Scientist: The target is an amino acid permease from Actinomycetes: MIAVPLLVAAFETVHGAYARIGERLGLGRIPEPPHRERSLVIVPVSNLSRLTVEALNAAASLGDEVRAVTVCHPDAEDRAHTHALARDWAQWDPGVPLVQLTSERRSLGRPIAEYVGETAAAEPGTRVTVLIPEVEPDRLWQRLLQNQRGAVVAHAVRRDTDAVICRLRFRIF

The starting nanobody, numbered sequentially, is: QLQLVESGGGLVQAGGSMRLSCAASRNIEDDNVGWHRQAPGKQRELVAKILYSFAQYADSVKGRFTISRDNTKNTVYLQMNSLKVEDTAVYYCAATNLPLNLTYWGQGTQVTVSS

Modelled complex:
């Protein structure tokens, strides 16, 4: 016989968890008014495309400073791609720096999360946001394929930093 | 090869407004398109440029000029408001394909601002 005490313990455990969450959120207390912090928006980019430009425009509207970051892996193809991106970025000259992150491993999320963490630590009066652009797909399978890189970055940043993550979807047509 | 044709120039009084058009012979949706101007005796200078929806302006025209595009017409516009005598110049449209690093220029259109 599952005793009534076991059900009561389960309910008390769930209730206690919700109460602790409520206290940590400050529920039931009048909060301090919002204050303005300096804002830095970091935008991961892999190419110079319409999605990248839309992401930068959104970032410029959200923060005081915008930095684009790109990850370069050690193989020759990725180095050539990153070099072409840097050349096109310099010619475009958007007033947004392109920060090149290197990684000895083929990892997209870890180099970005490390940069975000280091940046937040170096600038403690600044709120750091990572804006991850996503494409609004025509078909469901496109959604699964196109947005996986963004999800990897979001996971790494969430795991390793306290930065705000902003995932924005853009209609590219 | 890309052909660019500017239009909309002319004479306007100071404080007035004018809109320039740059019509392209092909799709320029992916090109970095800009307006430059050259006053008599001066070097050609960038006025505004646009890549997709990202617009940039020279400090001397910020807040007065607006660059925009209509990709269905392969056309880029420069809306010029609060015109000053020093805005008098020949205005040129330029389109750059960034991966190829090739820039194409139009023939120019004269804008004259009288006091």

Colleague: All structures and binding effects here are computed estimates, untested by experiment.

Scientist: Does N32Y+L51V leave binding intact?

Colleague: No, it greatly impairs predicted binding. Binder Leu51 originally rests against target Leu48, Val53 and Trp92, while binder Asn32 grazes that tryptophan. The variant has no reliable placement. Valine may underfill the hydrophobic patch, or tyrosine may crowd it.

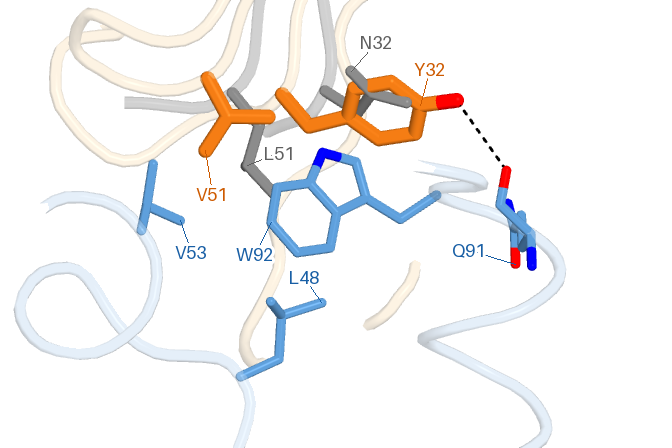
N32Y+L51V near target Leu48, Val53 and Trp92, with old side chains gray, new ones orange and target residues blue. Each close-up shows one of several predicted models, with close polar atoms joined by dashes; the text follows the consensus of the predictions, so the two can differ.

Scientist: What would you expect from F54M?

Colleague: Likely weaker binding. Binder Phe54 covers target Val53, Leu56, Trp92 and Pro94. With methionine, no convincing complex emerges, perhaps because this design depends on the ring's broad surface.

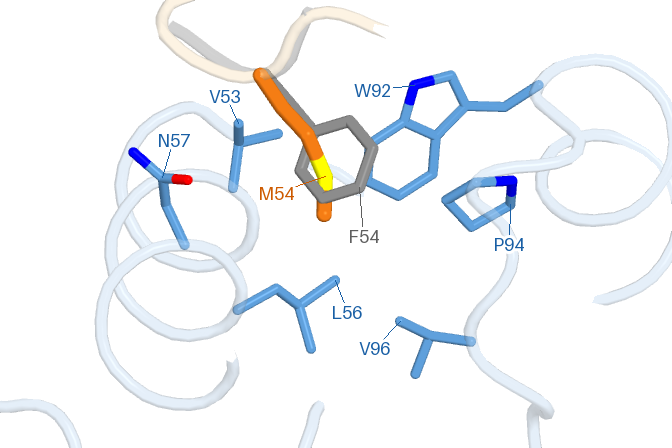
F54M beside target Val53, Leu56, Trp92 and Pro94.

Scientist: Is S53G+L98F predicted to improve on the incumbent, still our starting design?

Colleague: No, it is a large step backward. Binder Ser53 hydrogen-bonds to target Glu54 and Asn57, and binder Leu98 lies against target Asp88, Gln91 and Trp92. Losing the hydroxyl or adding a bulky ring could hurt, but the variant's contacts are uncertain.

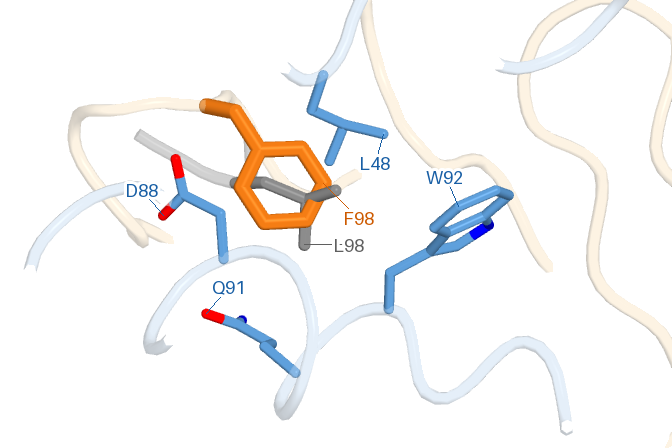
L98F beside target Asp88, Gln91 and Trp92.

Scientist: Is L98K a stronger binder than the incumbent?

Colleague: No, it is predicted to be far weaker, with no dependable binding geometry. Although target Asp88 is nearby, lysine's charge probably suits the contact with target Trp92 poorly.

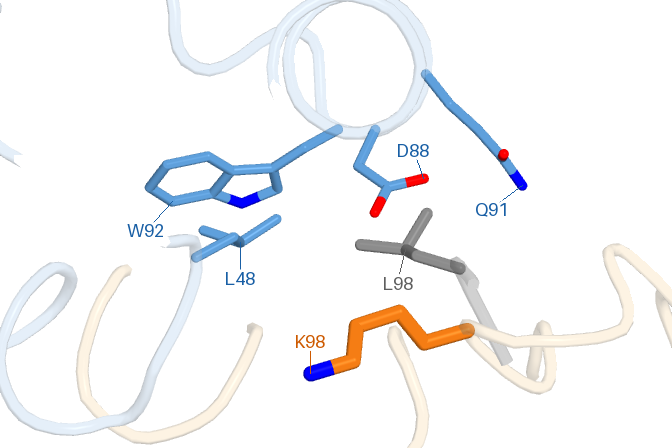
L98K near target Asp88, Gln91 and Trp92.

Scientist: Will L51F+F54M let the binder engage more strongly?

Colleague: Yes, more strongly in the predictions, and it becomes the incumbent. In CDR2, Phe51 keeps leucine's contacts with target Leu48, Val53 and Trp92, while binder Met54 meets target Leu56 and Trp92. Since F54M alone hurts, L51F makes the difference, plausibly by filling the hydrophobic patch more fully.

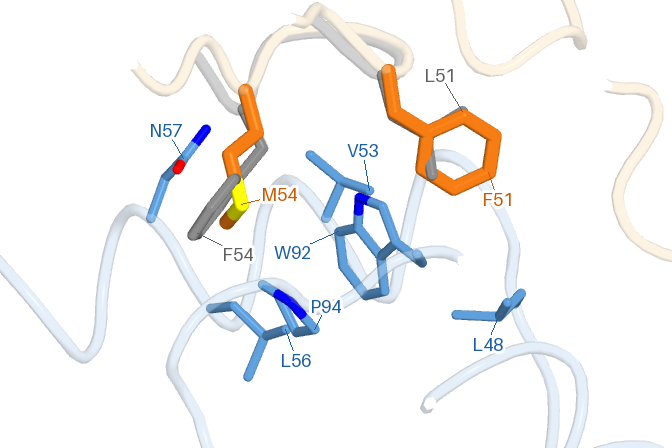
L51F+F54M with target Leu48, Val53, Leu56 and Trp92.

Scientist: Does L102E leave binding intact?

Colleague: Yes, and it greatly improves predicted binding, so it carries forward. Neither residue at this CDR3 position contacts the target steadily. Binder Met54 gains packing against target Asn57, but the contacts don't explain so large a gain.

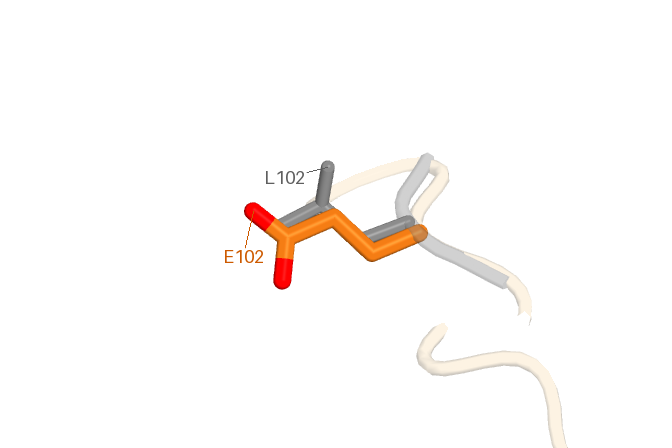
L102E, with no target residue close enough to draw.

Scientist: What would you expect from L98V?

Colleague: Probably much weaker binding. The variant cannot be placed reliably. Valine is hydrophobic but shorter than leucine, and may not reach target Asp88, Gln91 and Trp92. Alongside phenylalanine and lysine, this suggests that leucine's particular shape matters.

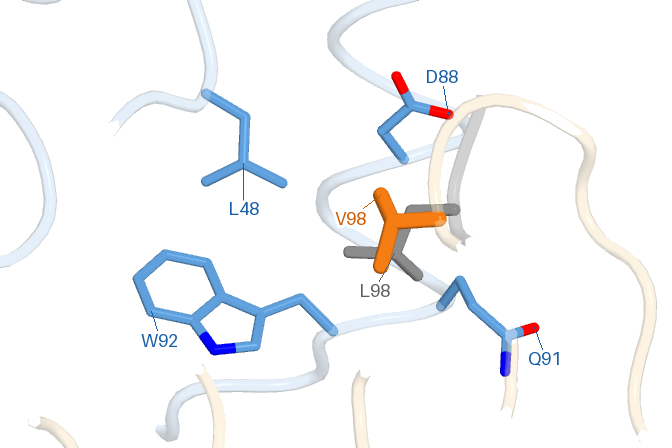
L98V beside target Asp88, Gln91 and Trp92.

Scientist: Is E29R+S53D predicted to improve on the incumbent?

Colleague: No, it is a major step backward, leaving no trustworthy complex. Binder Glu29 forms a salt bridge with target Arg50, and binder Ser53 bonds to target Glu54 and Asn57. Each edit could bring like charges together, so either may be responsible.

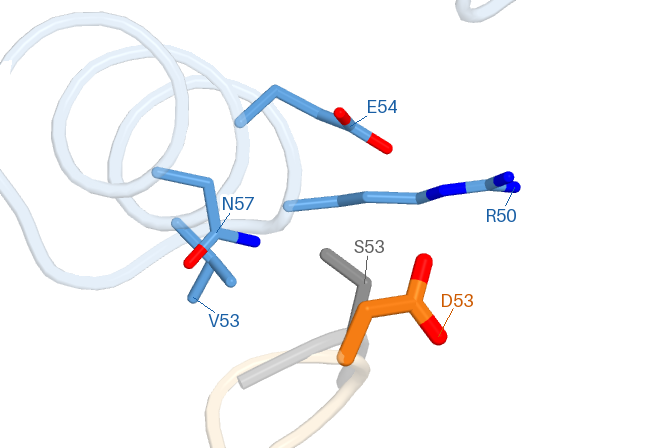
S53D near target Glu54 and Asn57.

Scientist: Is M54L+T96M a stronger binder?

Colleague: No, it is modelled as weaker. Binder Leu54 keeps methionine's contact with target Asn57 but loses target Leu56 and Trp92. Binder position 96 only brushes target Gln91 either way. Lost hydrophobic packing is a plausible cause, though neither edit is isolated.

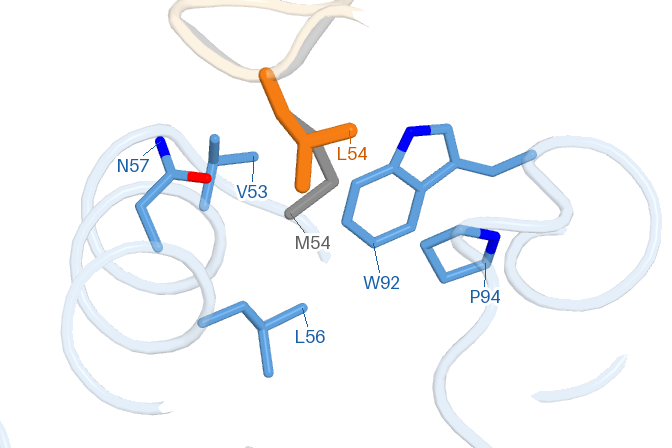
M54L with target Leu56, Asn57 and Trp92.

Scientist: Will E29D+N32L let the binder engage more strongly?

Colleague: Yes, predicted binding strengthens, and both CDR1 edits join the incumbent. Binder Leu32 settles against target Trp92, which asparagine only skims, while the shorter Asp29 loses the salt bridge to target Arg50. Binder Ser53 also loses its backbone bond to target Asn57, and binder Leu98 its packing against target Trp92. The new hydrophobic contact may outweigh these losses.

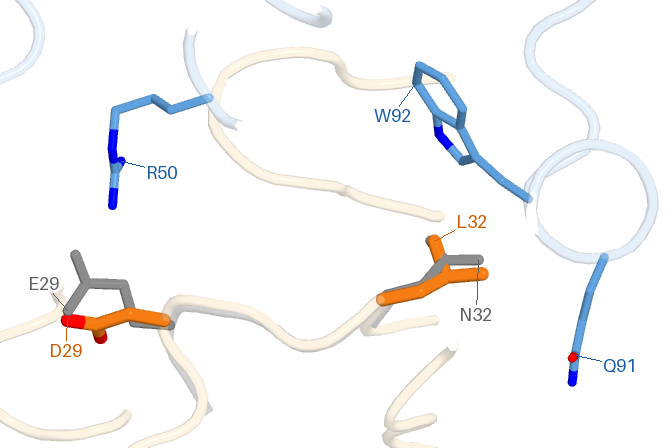
E29D+N32L near target Arg50, Gln91 and Trp92.

Scientist: Does L32D+N101L leave binding intact?

Colleague: No, it severely impairs predicted binding. Binder Leu101 packs against target Arg87 and Gln91, where asparagine makes little contact, but binder Asp32 hardly reaches target Trp92. Binder Lys49 and Gln56 also lose hydrogen bonds to the target backbone around Asp93. A short, charged residue probably replaces Leu32 poorly, though either edit could contribute.

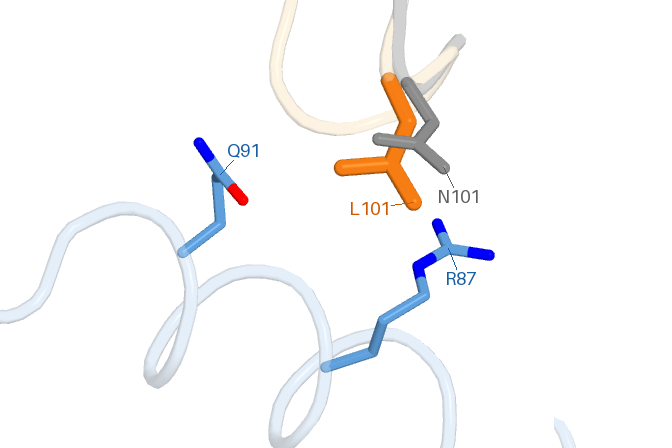
N101L beside target Arg87 and Gln91.

Scientist: What would you expect from Q56R+L98H?

Colleague: Likely weaker binding. Binder Arg56 preserves glutamine's bonds to the backbone of target Asp93 and Pro94, and binder Lys49 gains a salt bridge to that aspartate. However, binder His98 leaves target Asp88 and Gln91 and merely grazes target Leu48, which may cost more than the bridge provides.

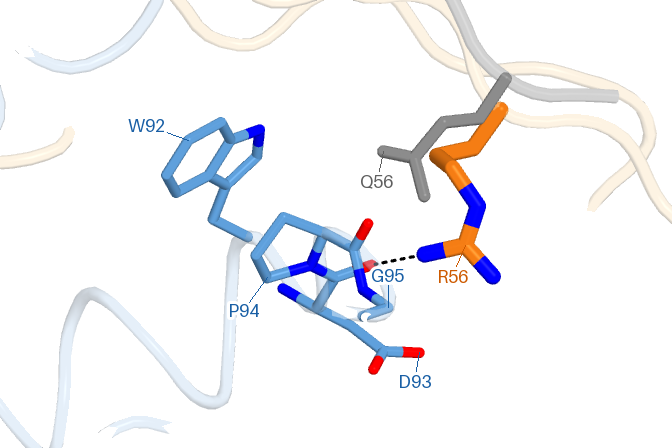
Q56R near target Asp93 and Pro94.

Scientist: Is Q56L+P99Y predicted to be an improvement?

Colleague: No, a step backward. Binder Leu56 still touches target Pro94, but its side chain cannot hydrogen-bond. Binder Tyr99 loses proline's backbone bond to target Arg87 and only brushes target Leu48. Either loss could matter, even though binder Ser53 regains its backbone bond to target Asn57.

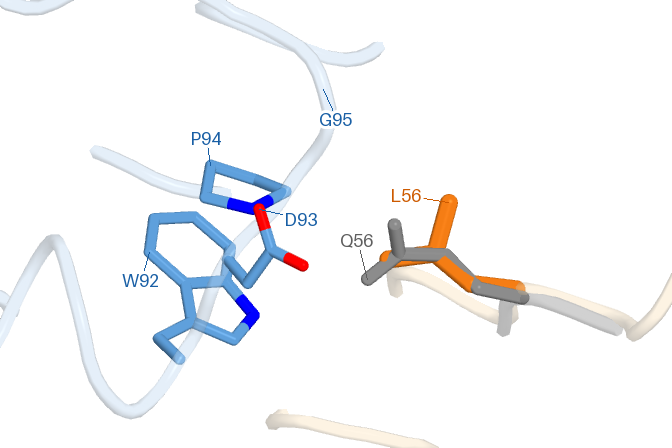
Q56L beside target Asp93 and Pro94.

Scientist: Is F51W a stronger binder than the incumbent?

Colleague: No, it is computed to be far weaker. Tryptophan retains target Leu48, Val53 and Trp92 and adds target Ser49, yet binder Pro99 loses its bond to target Arg87. The larger ring may shift the binder enough to disturb CDR3.

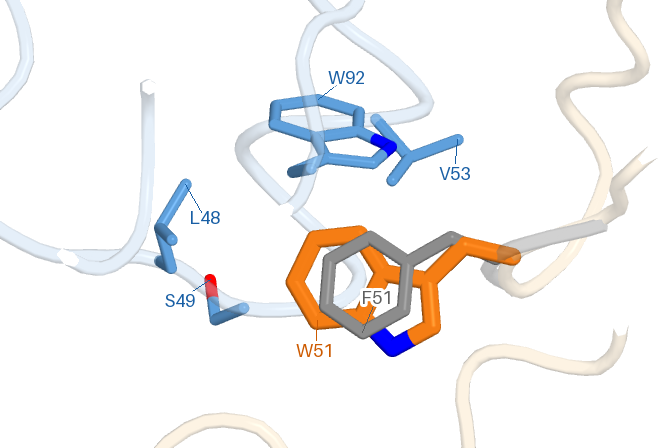
F51W with target Leu48, Ser49, Val53 and Trp92.

Scientist: Will L32F let the binder engage more strongly?

Colleague: No, much less strongly, by prediction. Phenylalanine reaches target Gln91 as well as Trp92, but binder Leu98 loses that glutamine, and binder Pro99 its bond to target Arg87. Extra bulk again seems to displace neighbouring contacts.

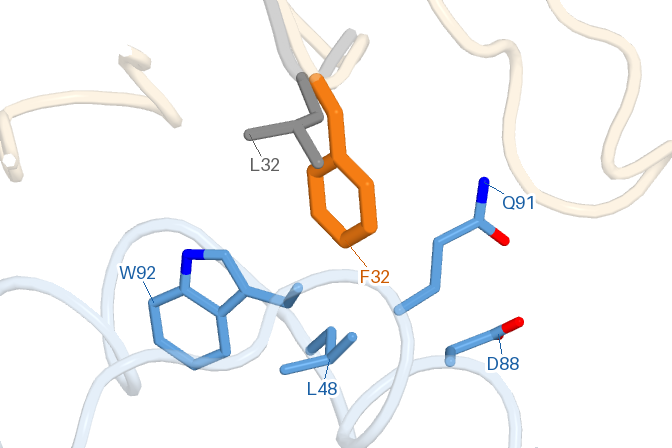
L32F near target Gln91 and Trp92.

Scientist: Does F51L+E102K leave binding intact?

Colleague: No, it impairs predicted binding. Binder Leu51 touches the same target residues as phenylalanine, and binder position 102 still has no steady partner. Reduced bulk or reversed charge could matter, but the contacts don't settle it.

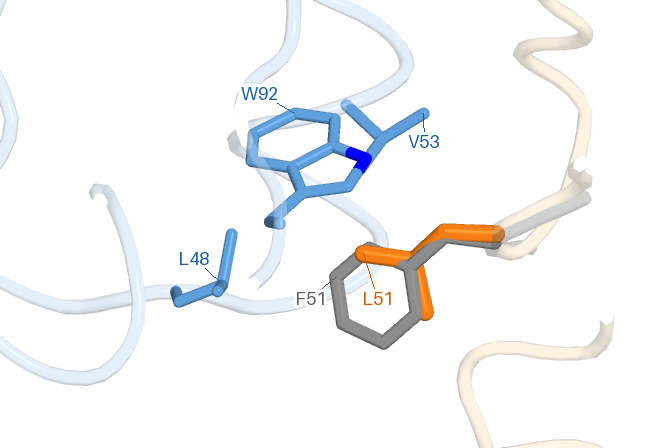
F51L beside target Leu48, Val53 and Trp92.

Scientist: What would you expect from D29E+M54F?

Colleague: Expect roughly unchanged binding, so the incumbent stays. Binder Glu29 restores the salt bridge to target Arg50. Binder Phe54 keeps target Trp92 but trades target Leu56 and Asn57 for Pro94. The effects may cancel, or both may be small.

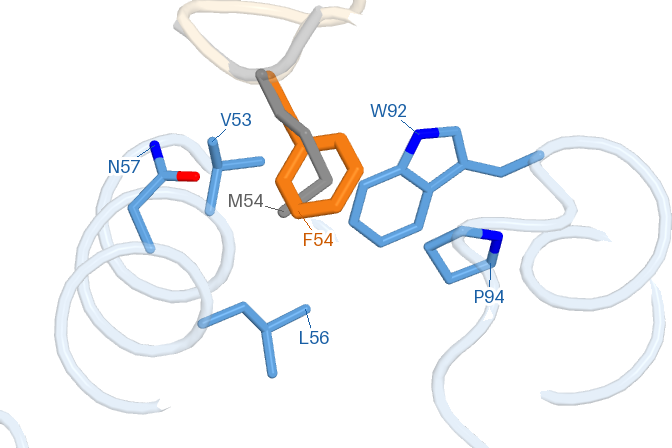
M54F with target Leu56, Asn57, Trp92 and Pro94.

Scientist: Which design is best overall?

Colleague: The one carrying E29D+N32L+L51F+F54M+L102E. Its interface is confidently modelled, and its predicted binding is far better than the start's: QLQLVESGGGLVQAGGSMRLSCAASRNIDDDLVGWHRQAPGKQRELVAKIFYSMAQYADSVKGRFTISRDNTKNTVYLQMNSLKVEDTAVYYCAATNLPLNETYWGQGTQVTVSS

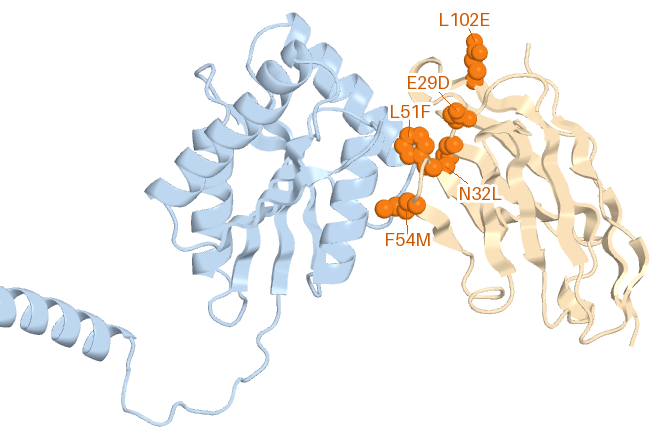
The final complex, target pale blue and binder pale orange, with side chains that differ from the start as orange spheres.

Scientist: What does this target want from a binder?

Colleague: The predictions favor closely fitted hydrophobic side chains around target Trp92: leucine at binder position 32, phenylalanine at 51 and methionine at 54, where phenylalanine also appears workable. Binder Leu98 covers target Asp88 and Gln91, while binder Tyr52 rests against target Ser49, Arg50 and Val53.

Around that core, they favor hydrogen bonds from binder Ser53 to target Glu54 and Asn57, from binder Lys49 and Gln56 to the target backbone from Trp92 to Pro94, and from binder Pro99's backbone to target Arg87. Glutamate is favored at binder position 102 for unclear reasons, while the salt bridge to target Arg50 appears dispensable.

In the binder, they argue against replacing Leu98, oversized rings at 32 or 51 and, more tentatively, acidic residues at 32 or 53. An added contact seems to help little when it disrupts the surrounding fit.